Student: The target is a DUF2274 domain-containing protein from Alphaproteobacteria, possibly just one domain of it. Its site combines helical surfaces with neighbouring loops, and the binder is a nanobody.

Target sequence: MAKLKISELPDEKPVKITVELPANVFRDLQTYAEAVGRHSDRPANDLGRLASAMVARFMATDRAFAKSKRTPALKAK

Starting nanobody: QLQLVETGGGLVKPGGSLRLSCVVSGFTVRNDFMAWVRQAPGKELEWVSTIMSYFDLRYYEDSVRGRFTISTDNAKNTLYLQMSSLKPEDTAVYYCARVGEGFPNDPDGFDPWGQGTQVTVSS

Folding the sequences together gives this model.
């Protein structure tokens, strides 16, 4: 078992999951990717990378979840 | 505690180069969208560049594309902006920030921010 806290672990190999998106959400993702892609340093159509980055940003910036991580699970419920 | 500290600003002649650094503590730069934003005297904040290092996503404002390069040193938890072919209109205070909510090129959603470093491009 690693001695480091999960948040302090070195970068590990990516973990893959398979997800489904509602069709309208997928179209919104495409539109979003086009909007930011105008500024990209390369013509990338990798919606998977963008979607993964969005999940990462949500987890990093979600205030309720960030607070939950600092508060031990003993307070849950 | 989240903290961002910019260094590397200074006075440079047109055509010159500078590298800005932003040392971050309290979160990991590799896993977040990180940005540079600048503010020239008397003007509004202007987004410059954003990186999400883990997925190799990099974005640049049109006027700096090809002249500026955003990067990270993840072992040092440090964000960089390599500026080349500098012009007088690049004169500004440069801030590093984490992208919070909204578009990754919209400073209204950035949090937290550094204190800024002055870049002056003058003959």
């Amino acid at each position: 078992m690693a001695k480091l806290k999960i948040s302090e672990l070195p970068d590990e190999k990516p973990v893959k999951i398979t997800v489904e998106l509602p069709a309208n959400v997928f179209r919104d993702l495409q539109t979003y990717a086009e909007a930011v892609g105008r500024h990209s340093d390369r013509p990338a159509n990798d919606l998977g990378r963008l979607a993964s980055a969005m999940v990462a940003r949500f987890m990093a910036t979600d205030r309720a979840f960030a607070k939950s991580k600092r508060t031990p699970a003993l307070k849950a419920k | 505690q989240l903290q961002l500290v910019e260094t590397g600003g200074g006075l440079v002649k047109p055509g010159g180069s500078l590298r800005l650094s932003c040392v971050v503590s309290g979160f990991t730069v590799r896993n977040d969208f990180m940005a540079w934003v600048r503010q020239a005297p008397g003007k509004e904040l202007e987004w410059v560049s954003t990186i999400m290092s883990y997925f190799d996503l990099r974005y640049y404002e049109d006027s700096v594309r090809g002249r500026f390069t955003i990067s990270t040193d993840n072992a040092k938890n440090t964000l960089y902006l390599q500026m080349s072919s500098l012009k007088p209109e690049d004169t500004a205070v440069y801030y590093c920030a984490r992208v919070g909510e909204g578009f990754p090129n919209d400073p209204d959603g950035f949090d937290p921010w550094g204190q800024g470093t002055q870049v002056t491009v003058s003959s």

Tutor: All structures and binding effects here are computed, with nothing measured. Numbering runs sequentially along each chain, without an antibody scheme. Each candidate makes swaps in the baseline, the best nanobody so far.

Student: Is F to M at position 103, in CDR3, an improvement or a regression?

Tutor: Neither; predicted binding is on par, so the baseline stays. Both side chains rest against target Y32, suggesting that this contact needs no aromatic ring. Binder R30 loses its salt bridge to target D11 without evident cost.

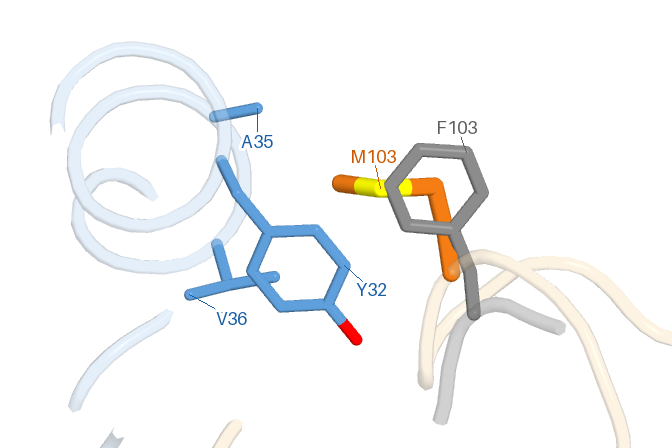
F to M at position 103, with the old side chain gray, the new one orange, and target Y32, A35 and V36 blue. Throughout, dashed lines are the polar contacts of just the one model drawn; the description keeps to bonds found in a majority of the models.

Student: True or false: with R to N at position 58 and P to Y at position 104, binding stays about equal?

Tutor: False; it is predicted to be worse. In CDR2, R58 forms a backbone hydrogen bond and a salt bridge with target D41, while CDR3's P104 sits against target Y32 and V36. The candidate cannot be placed reliably, and neither swap can be singled out.

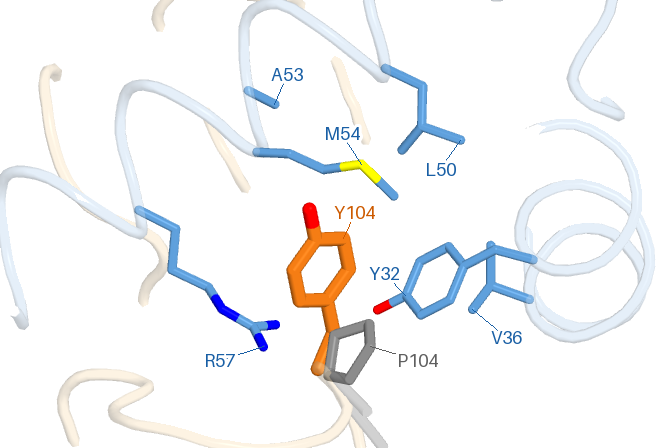
P to Y at position 104, with target Y32, V36 and L50.

Student: Do L to G at position 57 and R to K at position 98 do anything to binding?

Tutor: Yes, they are predicted to weaken it. CDR2's L57 lies against target L50, whereas CDR3's R98 only grazes target A60 and T61. Losing leucine's hydrophobic contact is a plausible cause, but the swaps come together and the new pose is uncertain.

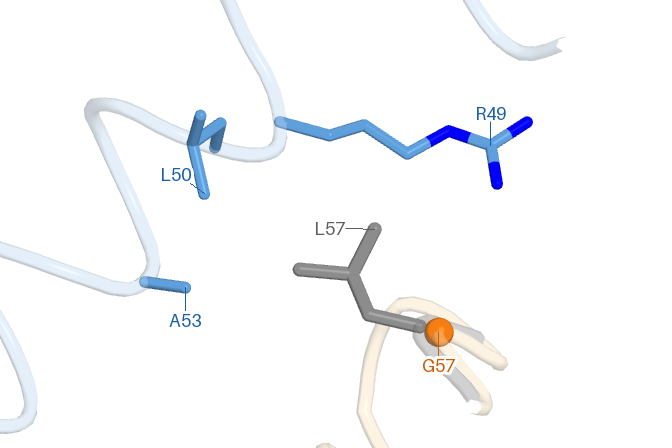
L to G at position 57, overlaid on the baseline's pose, with target R49, L50 and A53.

Student: Is F to A at position 55 with F to L at position 103 a step forward or back?

Tutor: Forward in predicted binding, and this becomes the baseline. In CDR2, F55 touches target R49, S52 and A53, while alanine keeps only R49, without the backbone hydrogen bond. L103 reaches target A35 as well as Y32.

Elsewhere, binder Y54 gains contact with target A56, binder D32 pairs with target R57, and binder R30 switches from target D11 to E12. The binder's R58 salt bridge and G102 backbone hydrogen bond disappear. The interface seems to resettle, with neither swap earning sole credit.

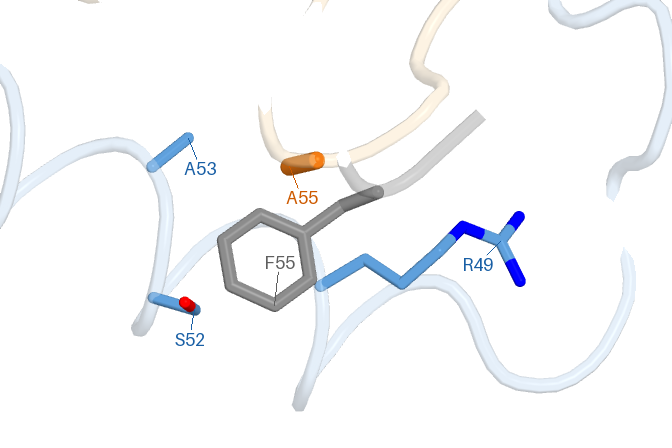
F to A at position 55, with target R49, S52 and A53.

Student: Suppose I claim that L to Q at position 57 binds about as well as the baseline. True or false?

Tutor: False; computed binding is worse. Leucine now contacts target R49 and L50, and a polar amide probably suits their hydrocarbon portions less well. There is no dependable pose to confirm that.

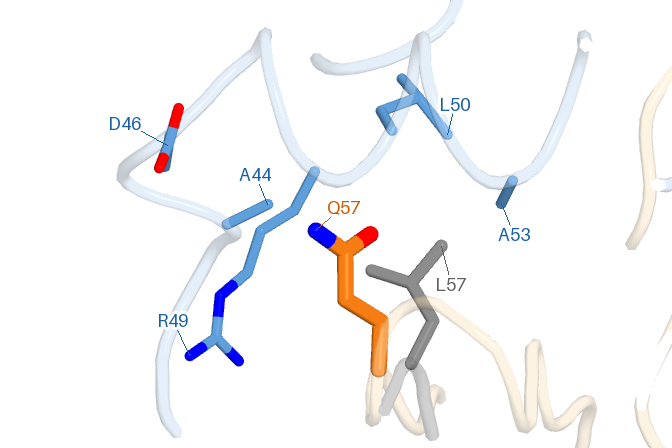
L to Q at position 57, with target R49, L50 and A53.

Student: Does binding respond to N to H at position 31 plus L to W at position 57?

Tutor: Yes, it is expected to weaken. CDR1's N31 touches target A60, and tryptophan may be too bulky for leucine's place beside target R49 and L50. With paired swaps and no trustworthy placement, that remains a guess.

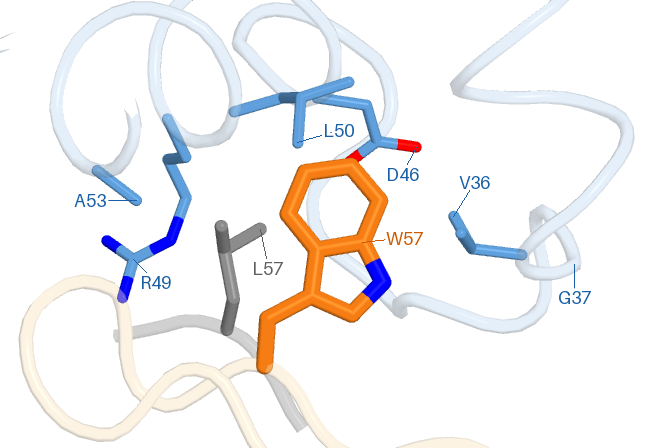
L to W at position 57, with target V36, R49, L50 and A53.

Student: Improvement or regression: R to I at position 58 with P to F at position 104?

Tutor: A predicted regression, with the new contacts unresolved. In the baseline, R58 pairs backbones with target D41, and P104 meets target Y32 and V36. Branched isoleucine might disturb that pairing, or CDR3 might need proline's compact, rigid ring.

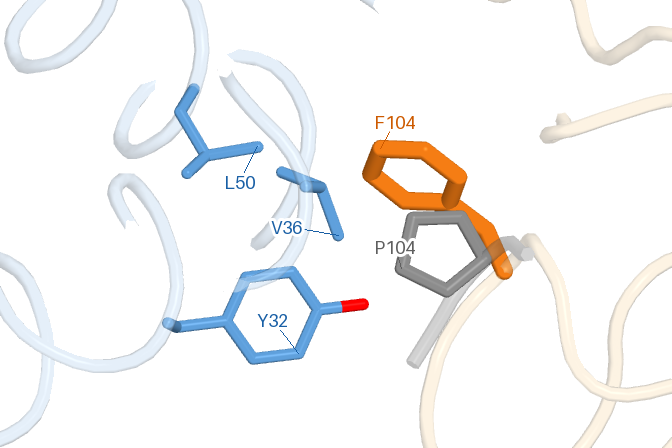
P to F at position 104, with target Y32, V36 and L50.

Student: R to T at position 58 with V to Y at position 99 leaves binding about level. Is that true?

Tutor: No, modelled binding is worse. Both original residues make backbone hydrogen bonds, R58 to target D41 and CDR3's V99 to target R57. New side chains could shift those backbones, though the candidate has no convincing pose to show it.

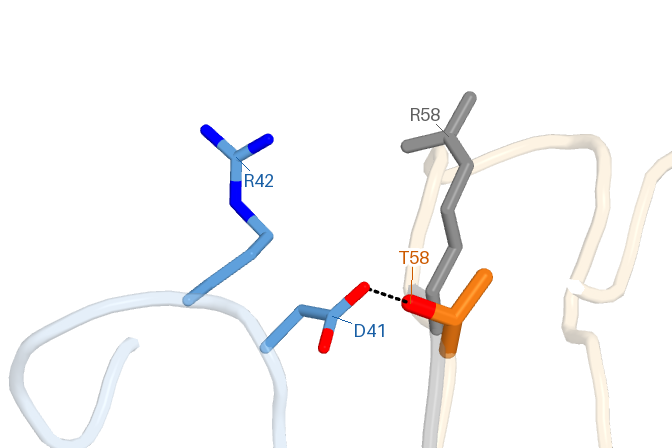
R to T at position 58, with target D41 and R42.

Student: Do D to N at position 32 and N to T at position 105 make any difference?

Tutor: Yes, predicted binding strengthens, and both swaps enter the baseline. CDR1's D32 gives up a salt bridge to target R57, and neutral asparagine only brushes target A60 and T61. CDR3 position 105 skims target V36 and H39 before and after. These contacts don't explain the gain.

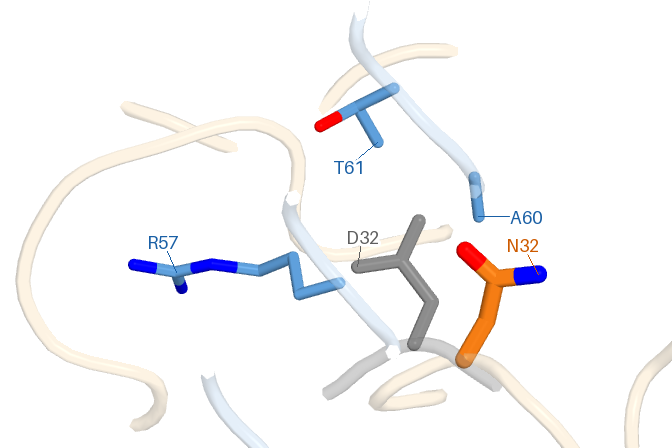
D to N at position 32, with target R57, A60 and T61.

Student: Is L to W at position 103 better or worse than that baseline?

Tutor: Neither; predicted binding is similar, and leucine stays. Both touch target Y32, A35 and V36, so the larger ring finds no new partner. Binder T105 gains contact with target H39, but binder P104 loses target Y32, and binder R58 nears the similarly charged target R42.

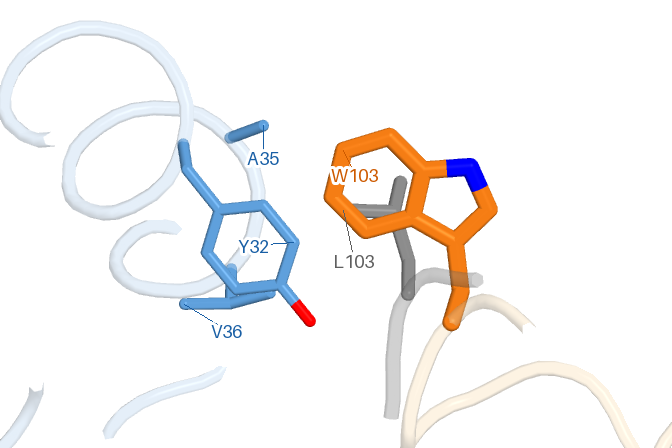
L to W at position 103, with target Y32, A35 and V36.

Student: True or false: L to V at position 57 roughly matches the baseline?

Tutor: False; it is predicted to bind far worse. Leucine reaches target R49 and L50, while valine holds no lasting contact, although binder A55 picks up target A53. Valine is hydrophobic but shorter, so reach appears to matter here.

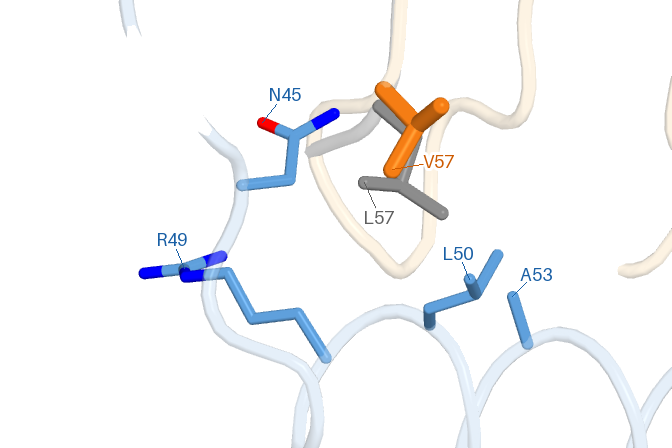
L to V at position 57, with target R49, L50 and A53.

Student: Does Y to A at position 59 with P to L at position 104 affect binding?

Tutor: Yes, computed binding falls sharply. CDR2's Y59 spreads across target V36, H39 and S40, and binder P104 also touches V36, along with target Y32. Removing the aromatic ring and loosening the loop could each undermine this patch, but no reliable pose emerges.

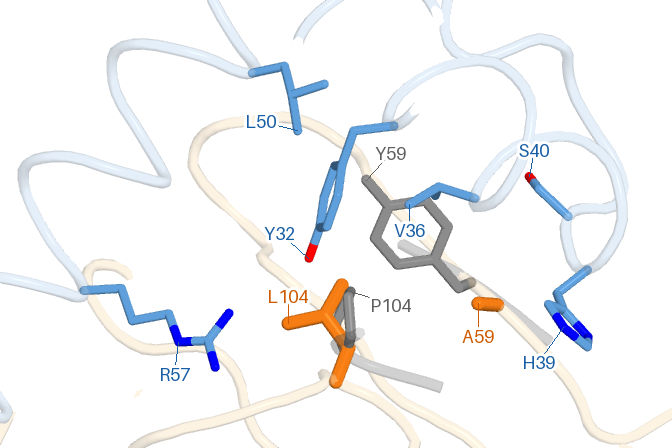
Y to A at position 59 and P to L at position 104, with target Y32, V36, H39 and S40.

Student: Is T to Y at position 105 an improvement or a regression?

Tutor: A predicted improvement, and it joins the baseline. Threonine hardly reaches target V36 and H39. Tyrosine lies against both and against target A35, whose backbone it also hydrogen-bonds. Its long ring and hydroxyl probably make use of surface that threonine leaves open.

That apparently outweighs binder L57 losing target R49, binder L103 losing target A35, and binder R58 approaching positive target R42.

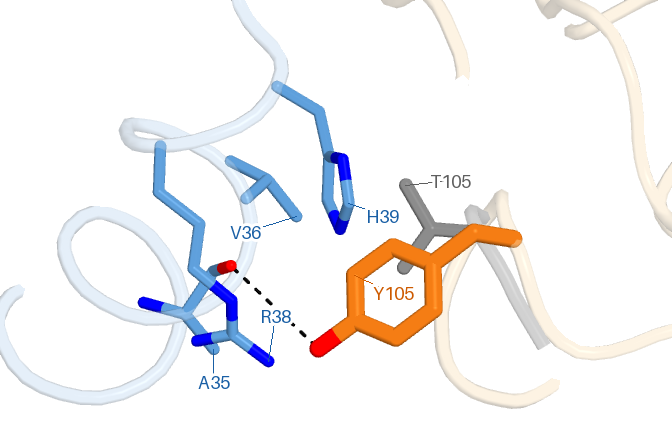
T to Y at position 105, with target A35, V36, R38 and H39.

Student: My claim is that R to K at position 58 with L to V at position 103 binds about equally. Does it hold?

Tutor: No, predicted binding is worse. In this baseline, R58 both leans on target D41 and forms a salt bridge with it; lysine, though also positive, keeps only the backbone pairing. Valine still touches target Y32, but binder G100 loses its backbone hydrogen bond to target T61. Either swap could be responsible.

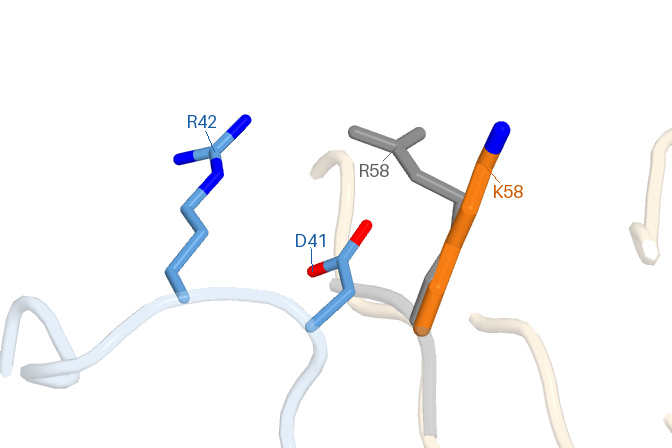
R to K at position 58, with target D41 and R42.

Student: Does Y to H at position 54, in CDR2, do anything at all?

Tutor: Yes, it greatly weakens modelled binding. Tyrosine hydrogen-bonds to both the side chain and backbone of target S52 and rests on target A56. Histidine keeps just the side-chain bond, probably because it is shorter. Binder G100 also loses its bond to target T61, though binder L57 regains target R49.

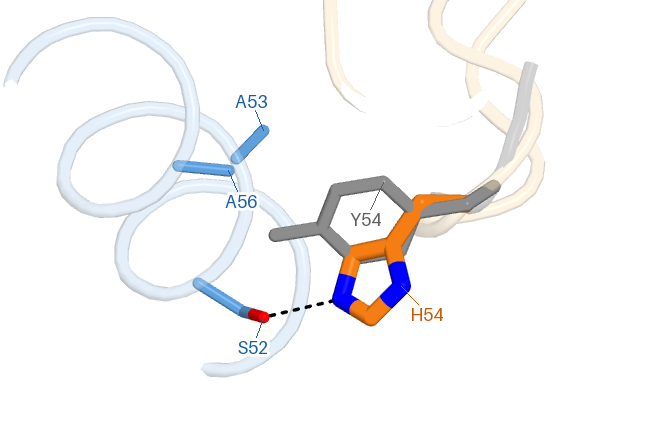
Y to H at position 54, with target S52, A53 and A56.

Student: Is R to Y at position 30 with D to E at position 56 a gain or a loss?

Tutor: Neither; expected binding is on par, so the baseline stands. In CDR1, tyrosine drops arginine's contact with target E12. In CDR2, glutamate preserves the salt bridges to target R42 and R49 and adds packing against R49. Either acid seems to serve, although the swaps could offset each other.

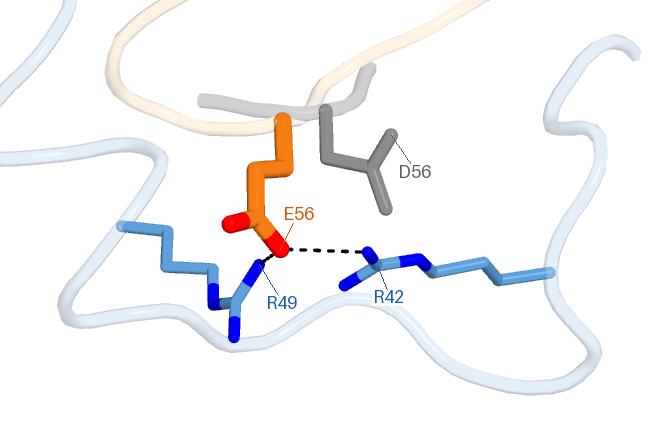
D to E at position 56, with target R42 and R49.

Student: True or false: A to W at position 55 with Y to H at position 59 leaves binding much the same?

Tutor: False; the prediction is far worse, with no credible pose. Binder A55 sits lightly beside target R49 and A53, where tryptophan may crowd the interface. Histidine may also cover target V36, H39 and S40 less well than tyrosine. Their effects can't be separated.

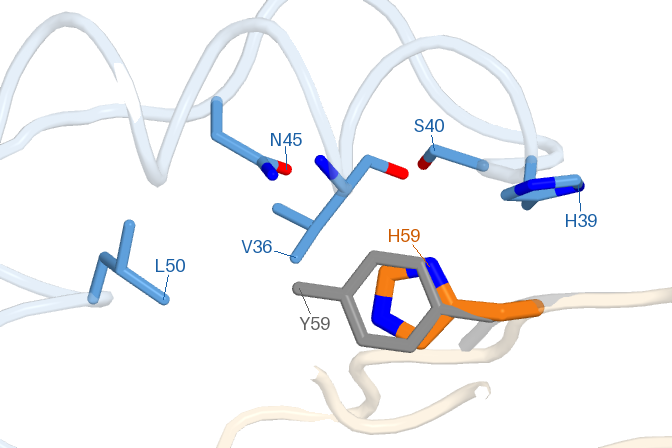
Y to H at position 59, with target V36, H39 and S40.

Student: Which candidate comes out best overall?

Tutor: The one combining D to N at position 32, F to A at position 55, F to L at position 103 and N to Y at position 105, by way of threonine. Its predicted binding is far better than the start's, and its modelled interface is moderately confident.

Its sequence: QLQLVETGGGLVKPGGSLRLSCVVSGFTVRNNFMAWVRQAPGKELEWVSTIMSYADLRYYEDSVRGRFTISTDNAKNTLYLQMSSLKPEDTAVYYCARVGEGLPYDPDGFDPWGQGTQVTVSS

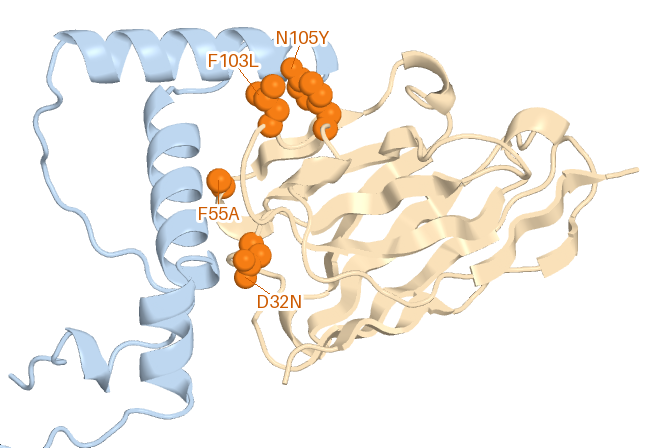
The whole final complex, with the target pale blue, the binder pale orange, and side chains that differ from the start as orange spheres.

Student: So what does this target want from a binder?

Tutor: The predictions most clearly favor tyrosine at binder position 54 against target S52 and A56, leucine at 57 against target L50, and tyrosine at 105 against target A35, V36 and H39. Single swaps support each.

Paired swaps more tentatively favor keeping binder R58 by target D41, binder Y59 and P104 around target V36, a small residue at 55, and an acid at 56 facing target R42 and R49. Binder position 103 tolerates several sizeable hydrophobic side chains against target Y32.

The predictions argue against shorter or polar replacements at binder position 57, histidine at 54 and, less certainly, bulky residues at 55, 57 or 104. Even a conservative swap is best avoided where it gives up the reach needed to touch the target.